The target is a bacterial protein of the nuclear transport factor 2 family.

Target sequence: MILRDWVNSLFAAIDRQDAAAFAAFLAEDARFAFGNLPAVAGRDAIREFVAGFFASIRAVSHSVPDAWQSGDALTCRGEVTYTRHDGSTLTVPFANVLLMAGDRVRDYRIYADTSALYAAQ

Starting minibinder sequence: NEEEEEEEEEEEEDEEELREKLKKLAKILRKVNNLLNSPAFEGGDEEVFEEAVKELKKFRRVVKELKPVSSEYYSFYKYILEYLEEEIEERQ

Folding the sequences together gives this model.
């Protein structure tokens, strides 16, 4: 699979908030780390966490201009824009380091500071 | 080594406790979000509003229980909780 096509497919699933489609990219025993949060272990547990996060926002959209793969390590970077339920937005830079097992992600690590997303107004 | 086995068992129990609390939080959060985005809630339906408040109270309780289990997840979900509490106040 061409790297850019794979990355585009991954973020298309995320940007349409499809937790099941996102989880299909994961190995059954995958680990998932969102920012400073301790890892969530297991495809089903990750799907539930991600579905909860998607439910807490109105929309998410990624711009991912850069991606590389060296061995089983796939990295990508860009910006993510979250739309809150009131229609306001937050755009932050992000980077992912994904450790692959074949076509599936066994370790999904997200580097982004989303602390302002839920700041009280 | 019996001390090493006990430490490994405690770590497994702590991870399972975290997983169980995250699972509860995910379920409640989905229900609250569905209620808040429903046409009935937007139109001021009192029963839907009361259900959303009830579910948010459950969410708050589990978030508090999360604090001794994981300070990181507590902080993450506390921000979400505060946002949702504000949303409900603004939609009254």
């Amino acid at each position: 699979m061409i790297l850019r096509d794979w990355v585009n497919s991954l973020f298309a699933a995320i940007d349409r908030q499809d937790a099941a489609a996102f989880a299909a990219f994961l190995a059954e025993d995958a680990r998932f780390a969102f920012g400073n949060l301790p890892a969530v272990a297991g495809r089903d547990a990750i799907r539930e966490f991600v579905a909860g996060f998607f439910a807490s926002i109105r929309a998410v959209s990624h711009s991912v201009p850069d991606a590389w793969q060296s061995g089983d390590a796939l990295t990508c970077r860009g910006e993510v824009t979250y739309t809150r339920h009131d229609g306001s937005t937050l755009t932050v830079p992000f980077a992912n380091v994904l450790l692959m097992a074949g076509d599936r992600v066994r370790d999904y690590r997200i580097y982004a500071d989303t602390s302002a997303l839920y700041a009280a107004q | 080594n019996e001390e090493e086995e006990e430490e490994e068992e405690e770590e497994e129990e702590d991870e399972e406790e975290l997983r169980e609390k995250l699972k509860k939080l995910a379920k409640i959060l989905r229900k609250v979000n569905n209620l808040l985005n429903s046409p009935a809630f937007e139109g001021g339906d009192e029963e839907v509003f009361e259900e959303a408040v009830k579910e948010l109270k459950k969410f708050r309780r589990v978030v508090k229980e999360l604090k001794p289990v994981s300070s990181e997840y507590y902080s993450f979900y506390k921000y979400i909780l505060e946002y949702l509490e504000e949303e409900i106040e603004e939609r009254q």

Every structure and binding outcome described here comes from computation rather than experiment.

The first candidate changes Tyr77 to Val in helix 4 of the binder, where the tyrosine only grazes the target's Phe49. It is predicted to underperform the starting design, so Tyr77 stays. Valine makes no lasting contact with the target, and new salt bridges from the binder's Glu15 and Arg30 to the target's Arg31 and Glu48 do not rescue the candidate. A short, β-branched side chain may fill this space poorly or be less suited to the helix.

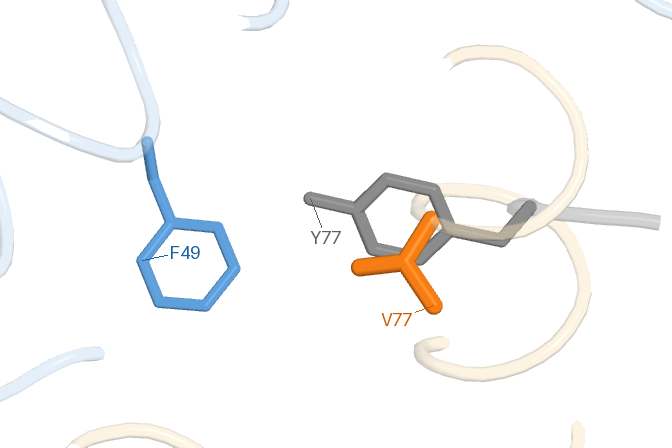
Tyr77 to Val beside the target's Phe49, with the old side chain in gray, the new one in orange and target residues in blue. Here and below, any dashes link polar atoms that lie close in one sampled model; only those that persist from model to model count as bonds in the text.

The next substitution is Tyr73 to Ser, also in helix 4. This tyrosine lies against the target's Leu37, Pro38 and Phe49 and hydrogen-bonds to the backbone of Pro38. The variant is predicted to engage the target far less strongly than the starting design and is set aside. It cannot be placed on the target with confidence, so its contacts are unknown. Serine keeps a hydroxyl group but probably lacks the bulk to cover the hydrophobic patch and the length to reach the backbone.

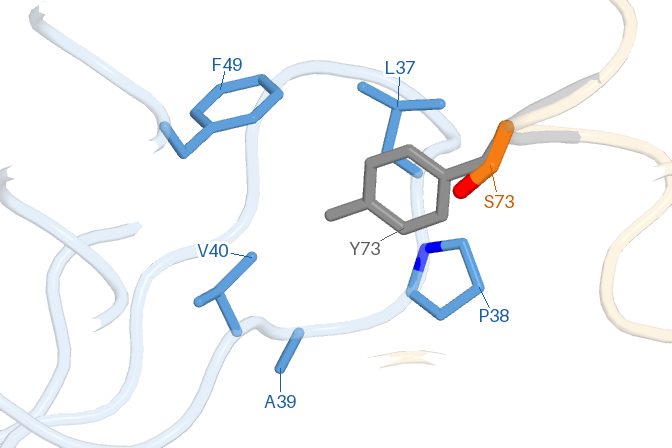
Tyr73 to Ser, with the variant superimposed on the earlier design's pose, near the target's Leu37, Pro38, Ala39, Val40 and Phe49.

Further along helix 4, the binder's Tyr79 rests against the target's Tyr118. With the starting design as the baseline, Tyr79 to Gln greatly raises predicted affinity, and this candidate becomes the best design so far. Glutamine only brushes the target's Ser115 and Tyr118, while the binder's Phe76 gains contact with Tyr118 and its Arg91 approaches the like-charged Arg58 of the target. Removing the ring may let the helix settle more favorably. However, Phe76 also reaches Tyr118 in the Val77 candidate, so that contact alone cannot explain the gain.

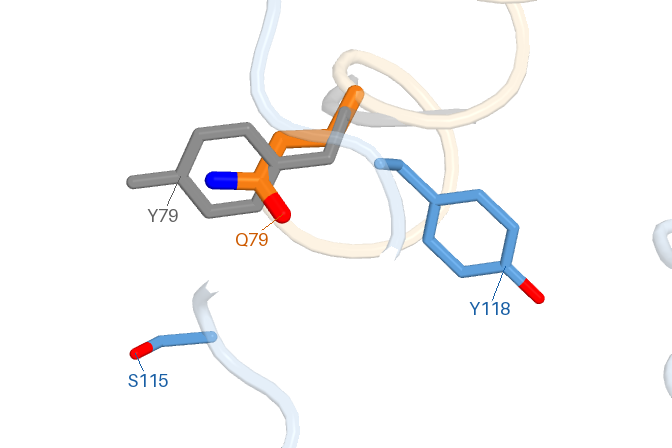
Tyr79 to Gln near the target's Ser115 and Tyr118.

Glu86 to Asp shortens an acidic side chain in helix 4 that makes glancing contact with the target's Ala120. Modelled in complex with the target, the variant seems to bind about as well as the best design so far, and it is not adopted. Aspartate has no persistent partner on the target, which suggests that the original contact contributes little.

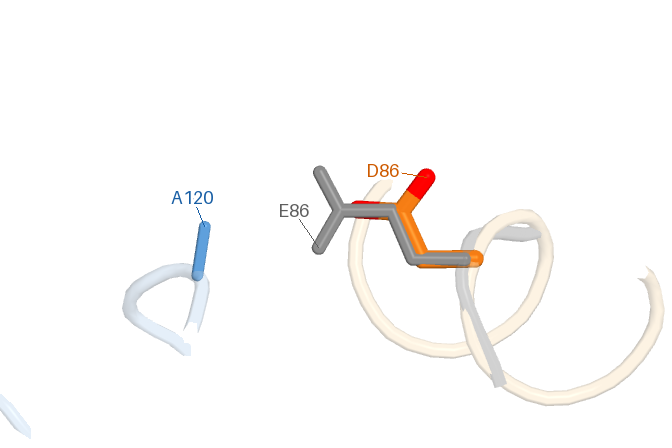
Glu86 to Asp near the target's Ala120.

In helix 1 of the binder, Asn33 sits against the target's Ala55. The candidate with Asn33 to Lys is predicted to outperform the best design so far and takes its place, carrying both Gln79 and Lys33 forward. Lysine hydrogen-bonds to the target's Gln17 and to the backbone of Phe54 and Ile57, while lying against Ala55 and His85. Nearby, the binder's Leu22, Ala26 and Leu29 gain contacts with the target's Glu48, Ala51 and Ala55, respectively, although Phe76 loses the target's Phe53.

The likely advantage is reach combined with charge. Phe54 lies near the C-terminal end of a target helix, where free backbone carbonyls and the helix dipole tend to favor a positive amino group.

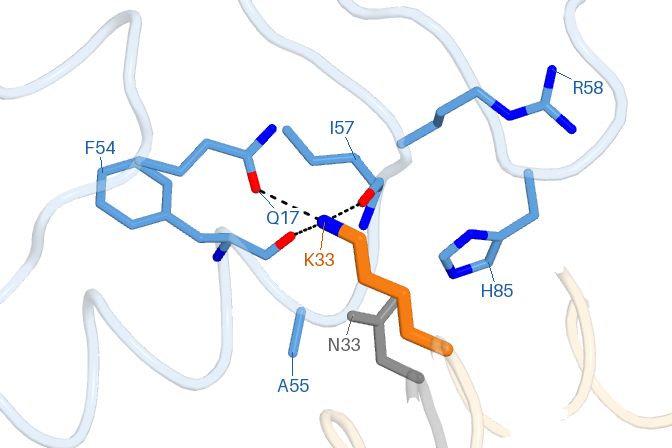
Asn33 to Lys among the target's Gln17, Phe54, Ala55, Ile57, Arg58 and His85.

Tyr83 to Phe removes a hydroxyl group from helix 4. The tyrosine contacts the target's Arg84 and Tyr118 and hydrogen-bonds to the backbone of His85. The variant is expected to engage the target about as strongly as the best design so far, which keeps Tyr83. Phenylalanine preserves the packing against Arg84 and Tyr118 without the hydrogen bond, and the binder's Phe76 regains the target's Phe53. The hydroxyl appears dispensable, perhaps because its bond only replaces one otherwise made with water.

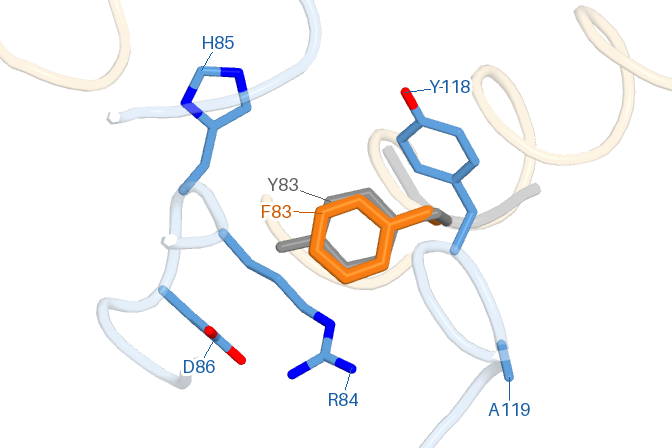
Tyr83 to Phe beside the target's Arg84, His85 and Tyr118.

Another candidate changes the binder's Glu86 to Gly, removing the side chain that skims the target's Ala120. Predicted affinity stays at the level of the best design so far, and Glu86 is retained. Glycine lies just within reach of the target's Gln121. Since both aspartate and glycine are tolerated, neither length nor charge seems important here.

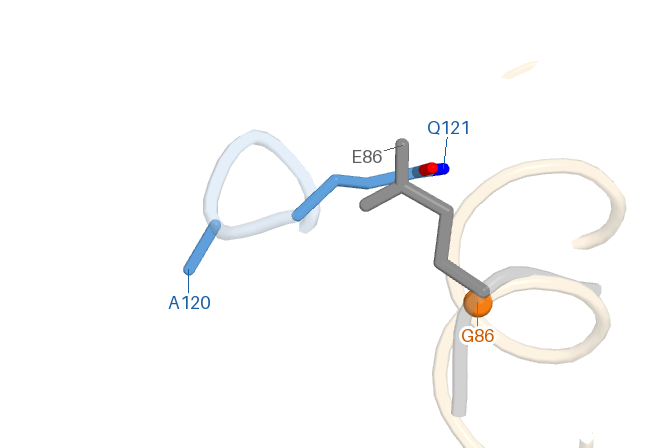
Glu86 to Gly near the target's Ala120 and Gln121.

Glu7 to Gly alters a residue early in helix 1 that has no regular contact with the target. The modelled variant seems no different as a binder from the best design so far and is not kept. Glycine makes no contact either. It generally destabilizes helices, but any such effect is apparently too small or too distant to matter at the interface.

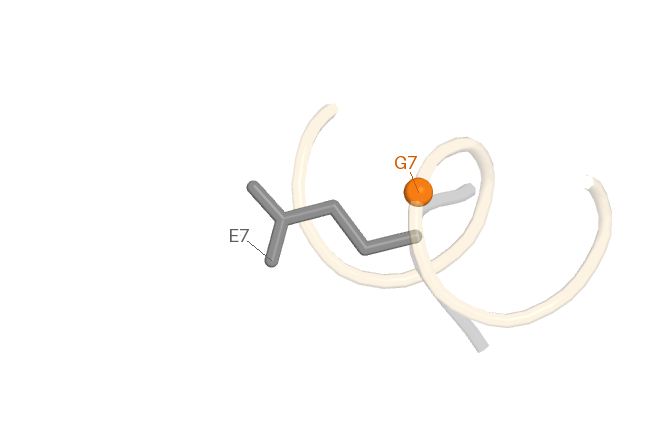
Glu7 to Gly, with no target residue close enough to be shown.

Ser71 to Glu adds a negative charge to helix 4, at a position where serine does not engage the target. The candidate is predicted to perform like the best design so far, so Ser71 remains. Glutamate also finds no partner, presumably leaving its charge in solvent. The binder's Phe76 touches the target's Phe53 here, as it does with Phe83 and Gly86, and the return of this contact brings no evident benefit.

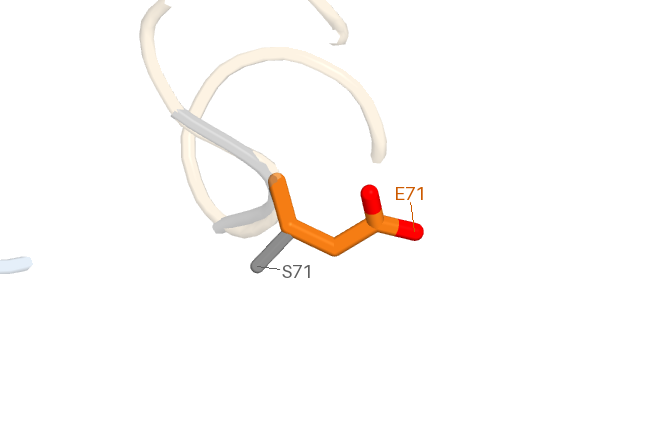
Ser71 to Glu, with no target residue near enough to appear.

In the loop before helix 4, the binder's Ser70 lightly touches the target's Pro38. The Ser70 to Asn variant is predicted to engage the target as strongly as the best design so far and is not carried forward. Asparagine keeps the same light contact, while the binder's Arg19 and Phe76 pick up the target's Asp44 and Phe53. Either small polar residue seems adequate at this edge of the interface.

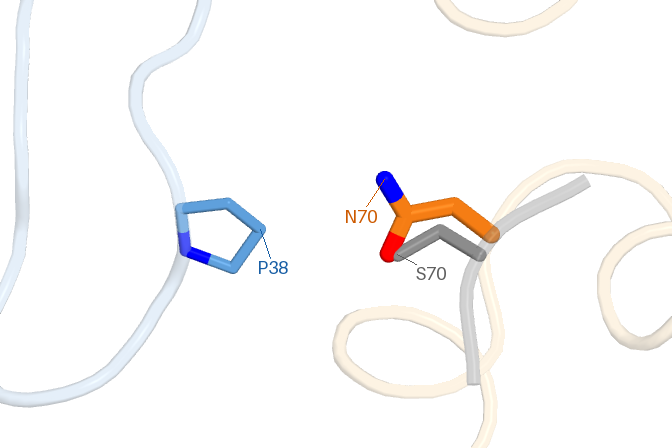
Ser70 to Asn beside the target's Pro38.

Lys33 to Ser replaces the helix 1 side chain that bonds to the target's Gln17 and the backbone of Phe54 and Ile57, and that also contacts Ala55 and His85. Relative to the best design so far, the substitution lowers predicted affinity, and Lys33 stays. Serine retains only the contact with Ala55. The binder's Leu22 and Leu29 also lose their contacts with the target's Glu48 and Ala55. Together with the result for asparagine, this suggests that a short polar residue cannot reach the groups that lysine binds.

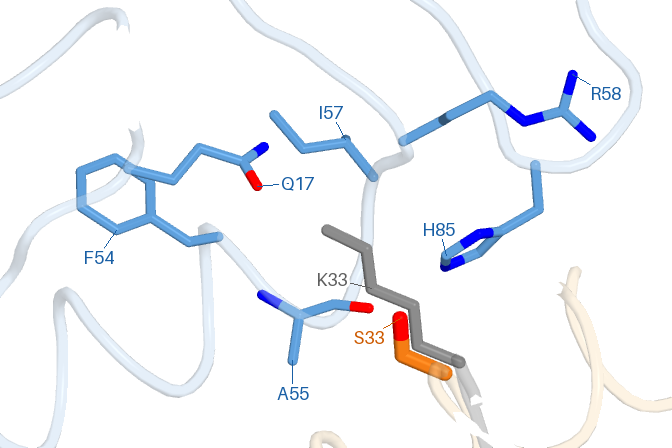
Lys33 to Ser among the target's Gln17, Phe54, Ala55, Ile57, Arg58 and His85.

Ala26 to Arg puts a long, charged side chain in helix 1, where alanine meets the target's Ala51. In the modelled complex, the variant appears to bind about as well as the best design so far, which keeps Ala26. Arginine forms a salt bridge with the target's Glu48 and lies along Ala51 and Gly52, but the binder's Leu22 loses contact with Glu48. The new interaction may simply replace the old one, and exposed salt bridges often yield little because both charges must shed water.

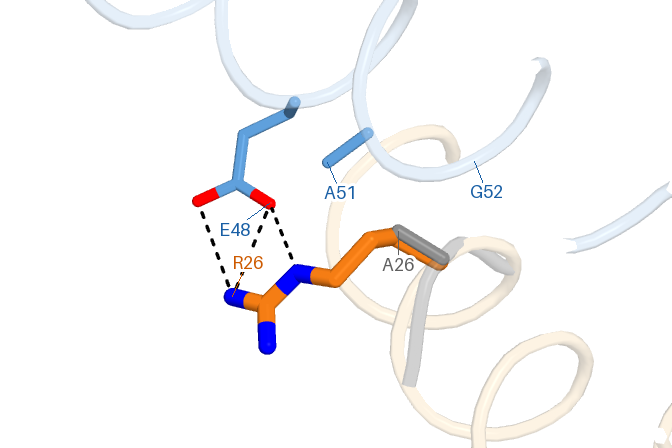
Ala26 to Arg near the target's Glu48, Ala51 and Gly52.

Tyr77 to Met revisits the helix 4 residue that grazes the target's Phe49. This candidate is predicted to match the best design so far and is not adopted. Methionine makes fuller contact with Phe49, so an aromatic ring is apparently unnecessary. Set beside the valine result, obtained on the starting design, this suggests that the position favors a longer side chain without β-branching.

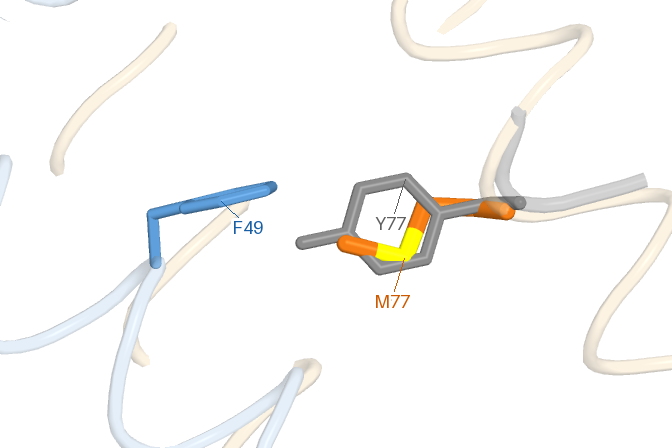
Tyr77 to Met beside the target's Phe49.

Arg19 to Ala trims a helix 1 residue that lies against the target's Ala45. The variant is expected to engage the target about as strongly as the best design so far, and Arg19 is kept. Alanine still contacts Ala45, suggesting that the arginine's length and charge add little. The binder's Leu22 loses the target's Glu48, while its Glu15 forms a salt bridge with the target's Arg31. That bridge also appears with Val77, Ser33 and Arg26, none of which improves predicted binding.

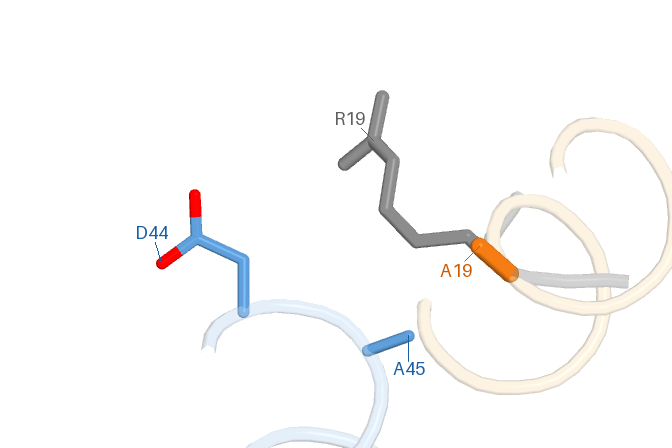
Arg19 to Ala near the target's Asp44 and Ala45.

Toward the end of helix 1, the binder's Leu36 rests against the target's His85. Against the baseline of the best design so far, Leu36 to Lys sharply lowers predicted affinity, so leucine stays. Lysine still touches His85, but contacts shift elsewhere. The binder's Leu22 and Phe76 lose the target's Glu48 and Tyr118, while Phe76 and Tyr77 gain contact with the target's Phe53 and Phe49. These shifts do not readily explain so large a drop. Lysine may bring a charge into a partly buried site, or leucine may be needed to support the binder's own helical packing.

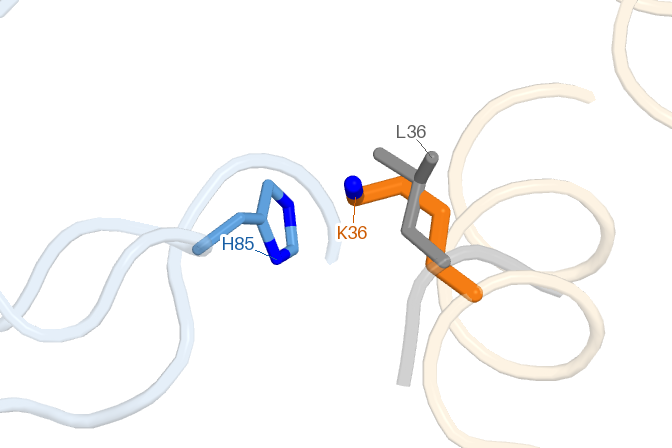
Leu36 to Lys beside the target's His85.

Ile80 to Val shortens a helix 4 side chain that contacts the target's Ser56 and Tyr118. Modelled with the target, the variant is seemingly as good a binder as the best design so far, which retains Ile80. Valine loses Ser56 but keeps Tyr118, so the contact with Ser56 appears expendable.

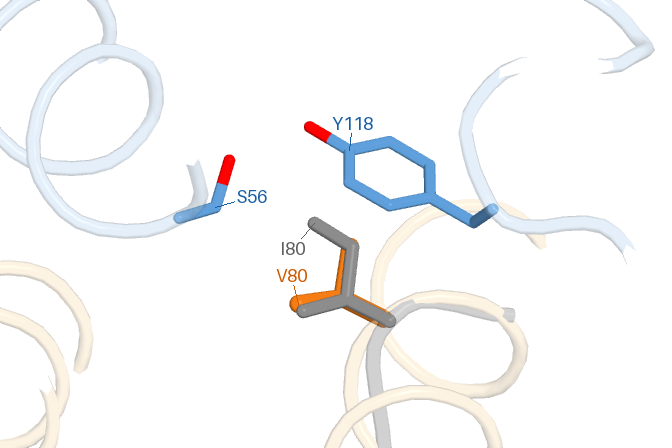
Ile80 to Val near the target's Ser56 and Tyr118.

Ala26 to Val enlarges the helix 1 residue facing the target's Ala51. The candidate is predicted to fall far short of the best design so far and is dropped. Valine contacts Ala51 and Gly52, but the binder's Arg19 loses the target's Ala45, and its Leu22 loses Glu48 and Phe49. New contacts from the binder's Leu29, Gln79 and Glu87 to the target's Ser56, Tyr118 and the backbone of Asp86 do not compensate.

Size alone cannot be the cause, since arginine is tolerated here. More likely, valine's branch next to the backbone wedges the binder and target helices apart, whereas arginine is slender at its base and can bend away.

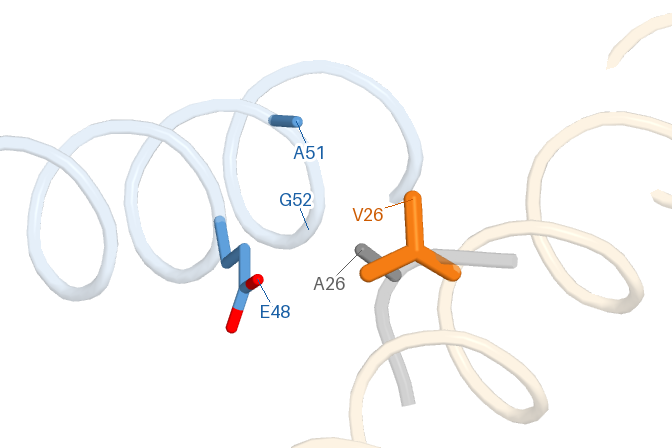
Ala26 to Val near the target's Glu48, Ala51 and Gly52.

Ile80 to Leu moves the branch point of the binder side chain that meets the target's Ser56 and Tyr118. The variant is predicted to engage the target as strongly as the best design so far and is not adopted. Leucine preserves both contacts, and the binder's Gln79 makes closer contact with Tyr118. With isoleucine, valine and leucine all accepted, this site seems insensitive to the exact shape of an aliphatic side chain.

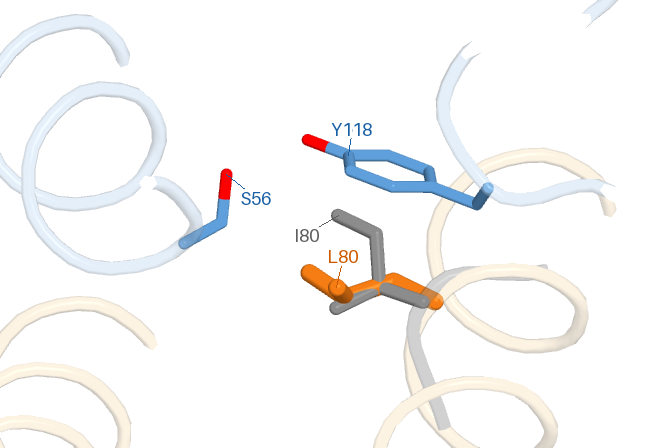
Ile80 to Leu near the target's Ser56 and Tyr118.

The best design overall carries Tyr79 to Gln and Asn33 to Lys. It is predicted to bind far better than the starting design, and its interface is modelled with confidence.

Final sequence: NEEEEEEEEEEEEDEEELREKLKKLAKILRKVKNLLNSPAFEGGDEEVFEEAVKELKKFRRVVKELKPVSSEYYSFYKQILEYLEEEIEERQ

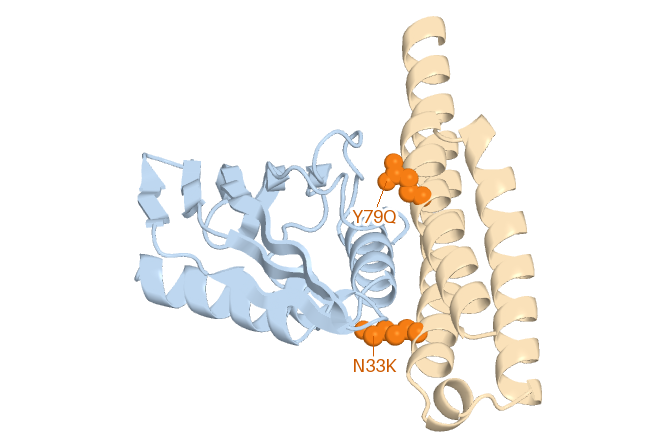
The final complex, with the target in pale blue, the binder in pale orange and the side chains of Lys33 and Gln79 as orange spheres.

The predictions favor a binder that meets this target with two helices. On helix 4, Tyr73 covers the target's Leu37, Pro38, Val40 and Phe49 and bonds to the backbone of Pro38, and serine is a poor replacement. Phe76 contacts the target's Phe34, Leu37, Phe49 and Tyr118, although no substitution tests its importance. Around the target's Tyr118, the predictions prefer glutamine to tyrosine at binder position 79, and accept isoleucine, valine or leucine at 80 and either tyrosine or phenylalanine at 83. Position 77 suits tyrosine or methionine rather than valine.

On helix 1, the predictions favor lysine at position 33, long enough to reach the target's Gln17 and the backbone of Phe54 and Ile57, over short polar residues. They favor leucine over lysine at 36, beside the target's His85. Position 26, close against the target's Ala51, accepts alanine or flexible arginine, but β-branched valine is best avoided. Binder positions 7, 19, 70, 71 and 86 tolerate the substitutions tried, and additional salt bridges at the rim bring no predicted gain.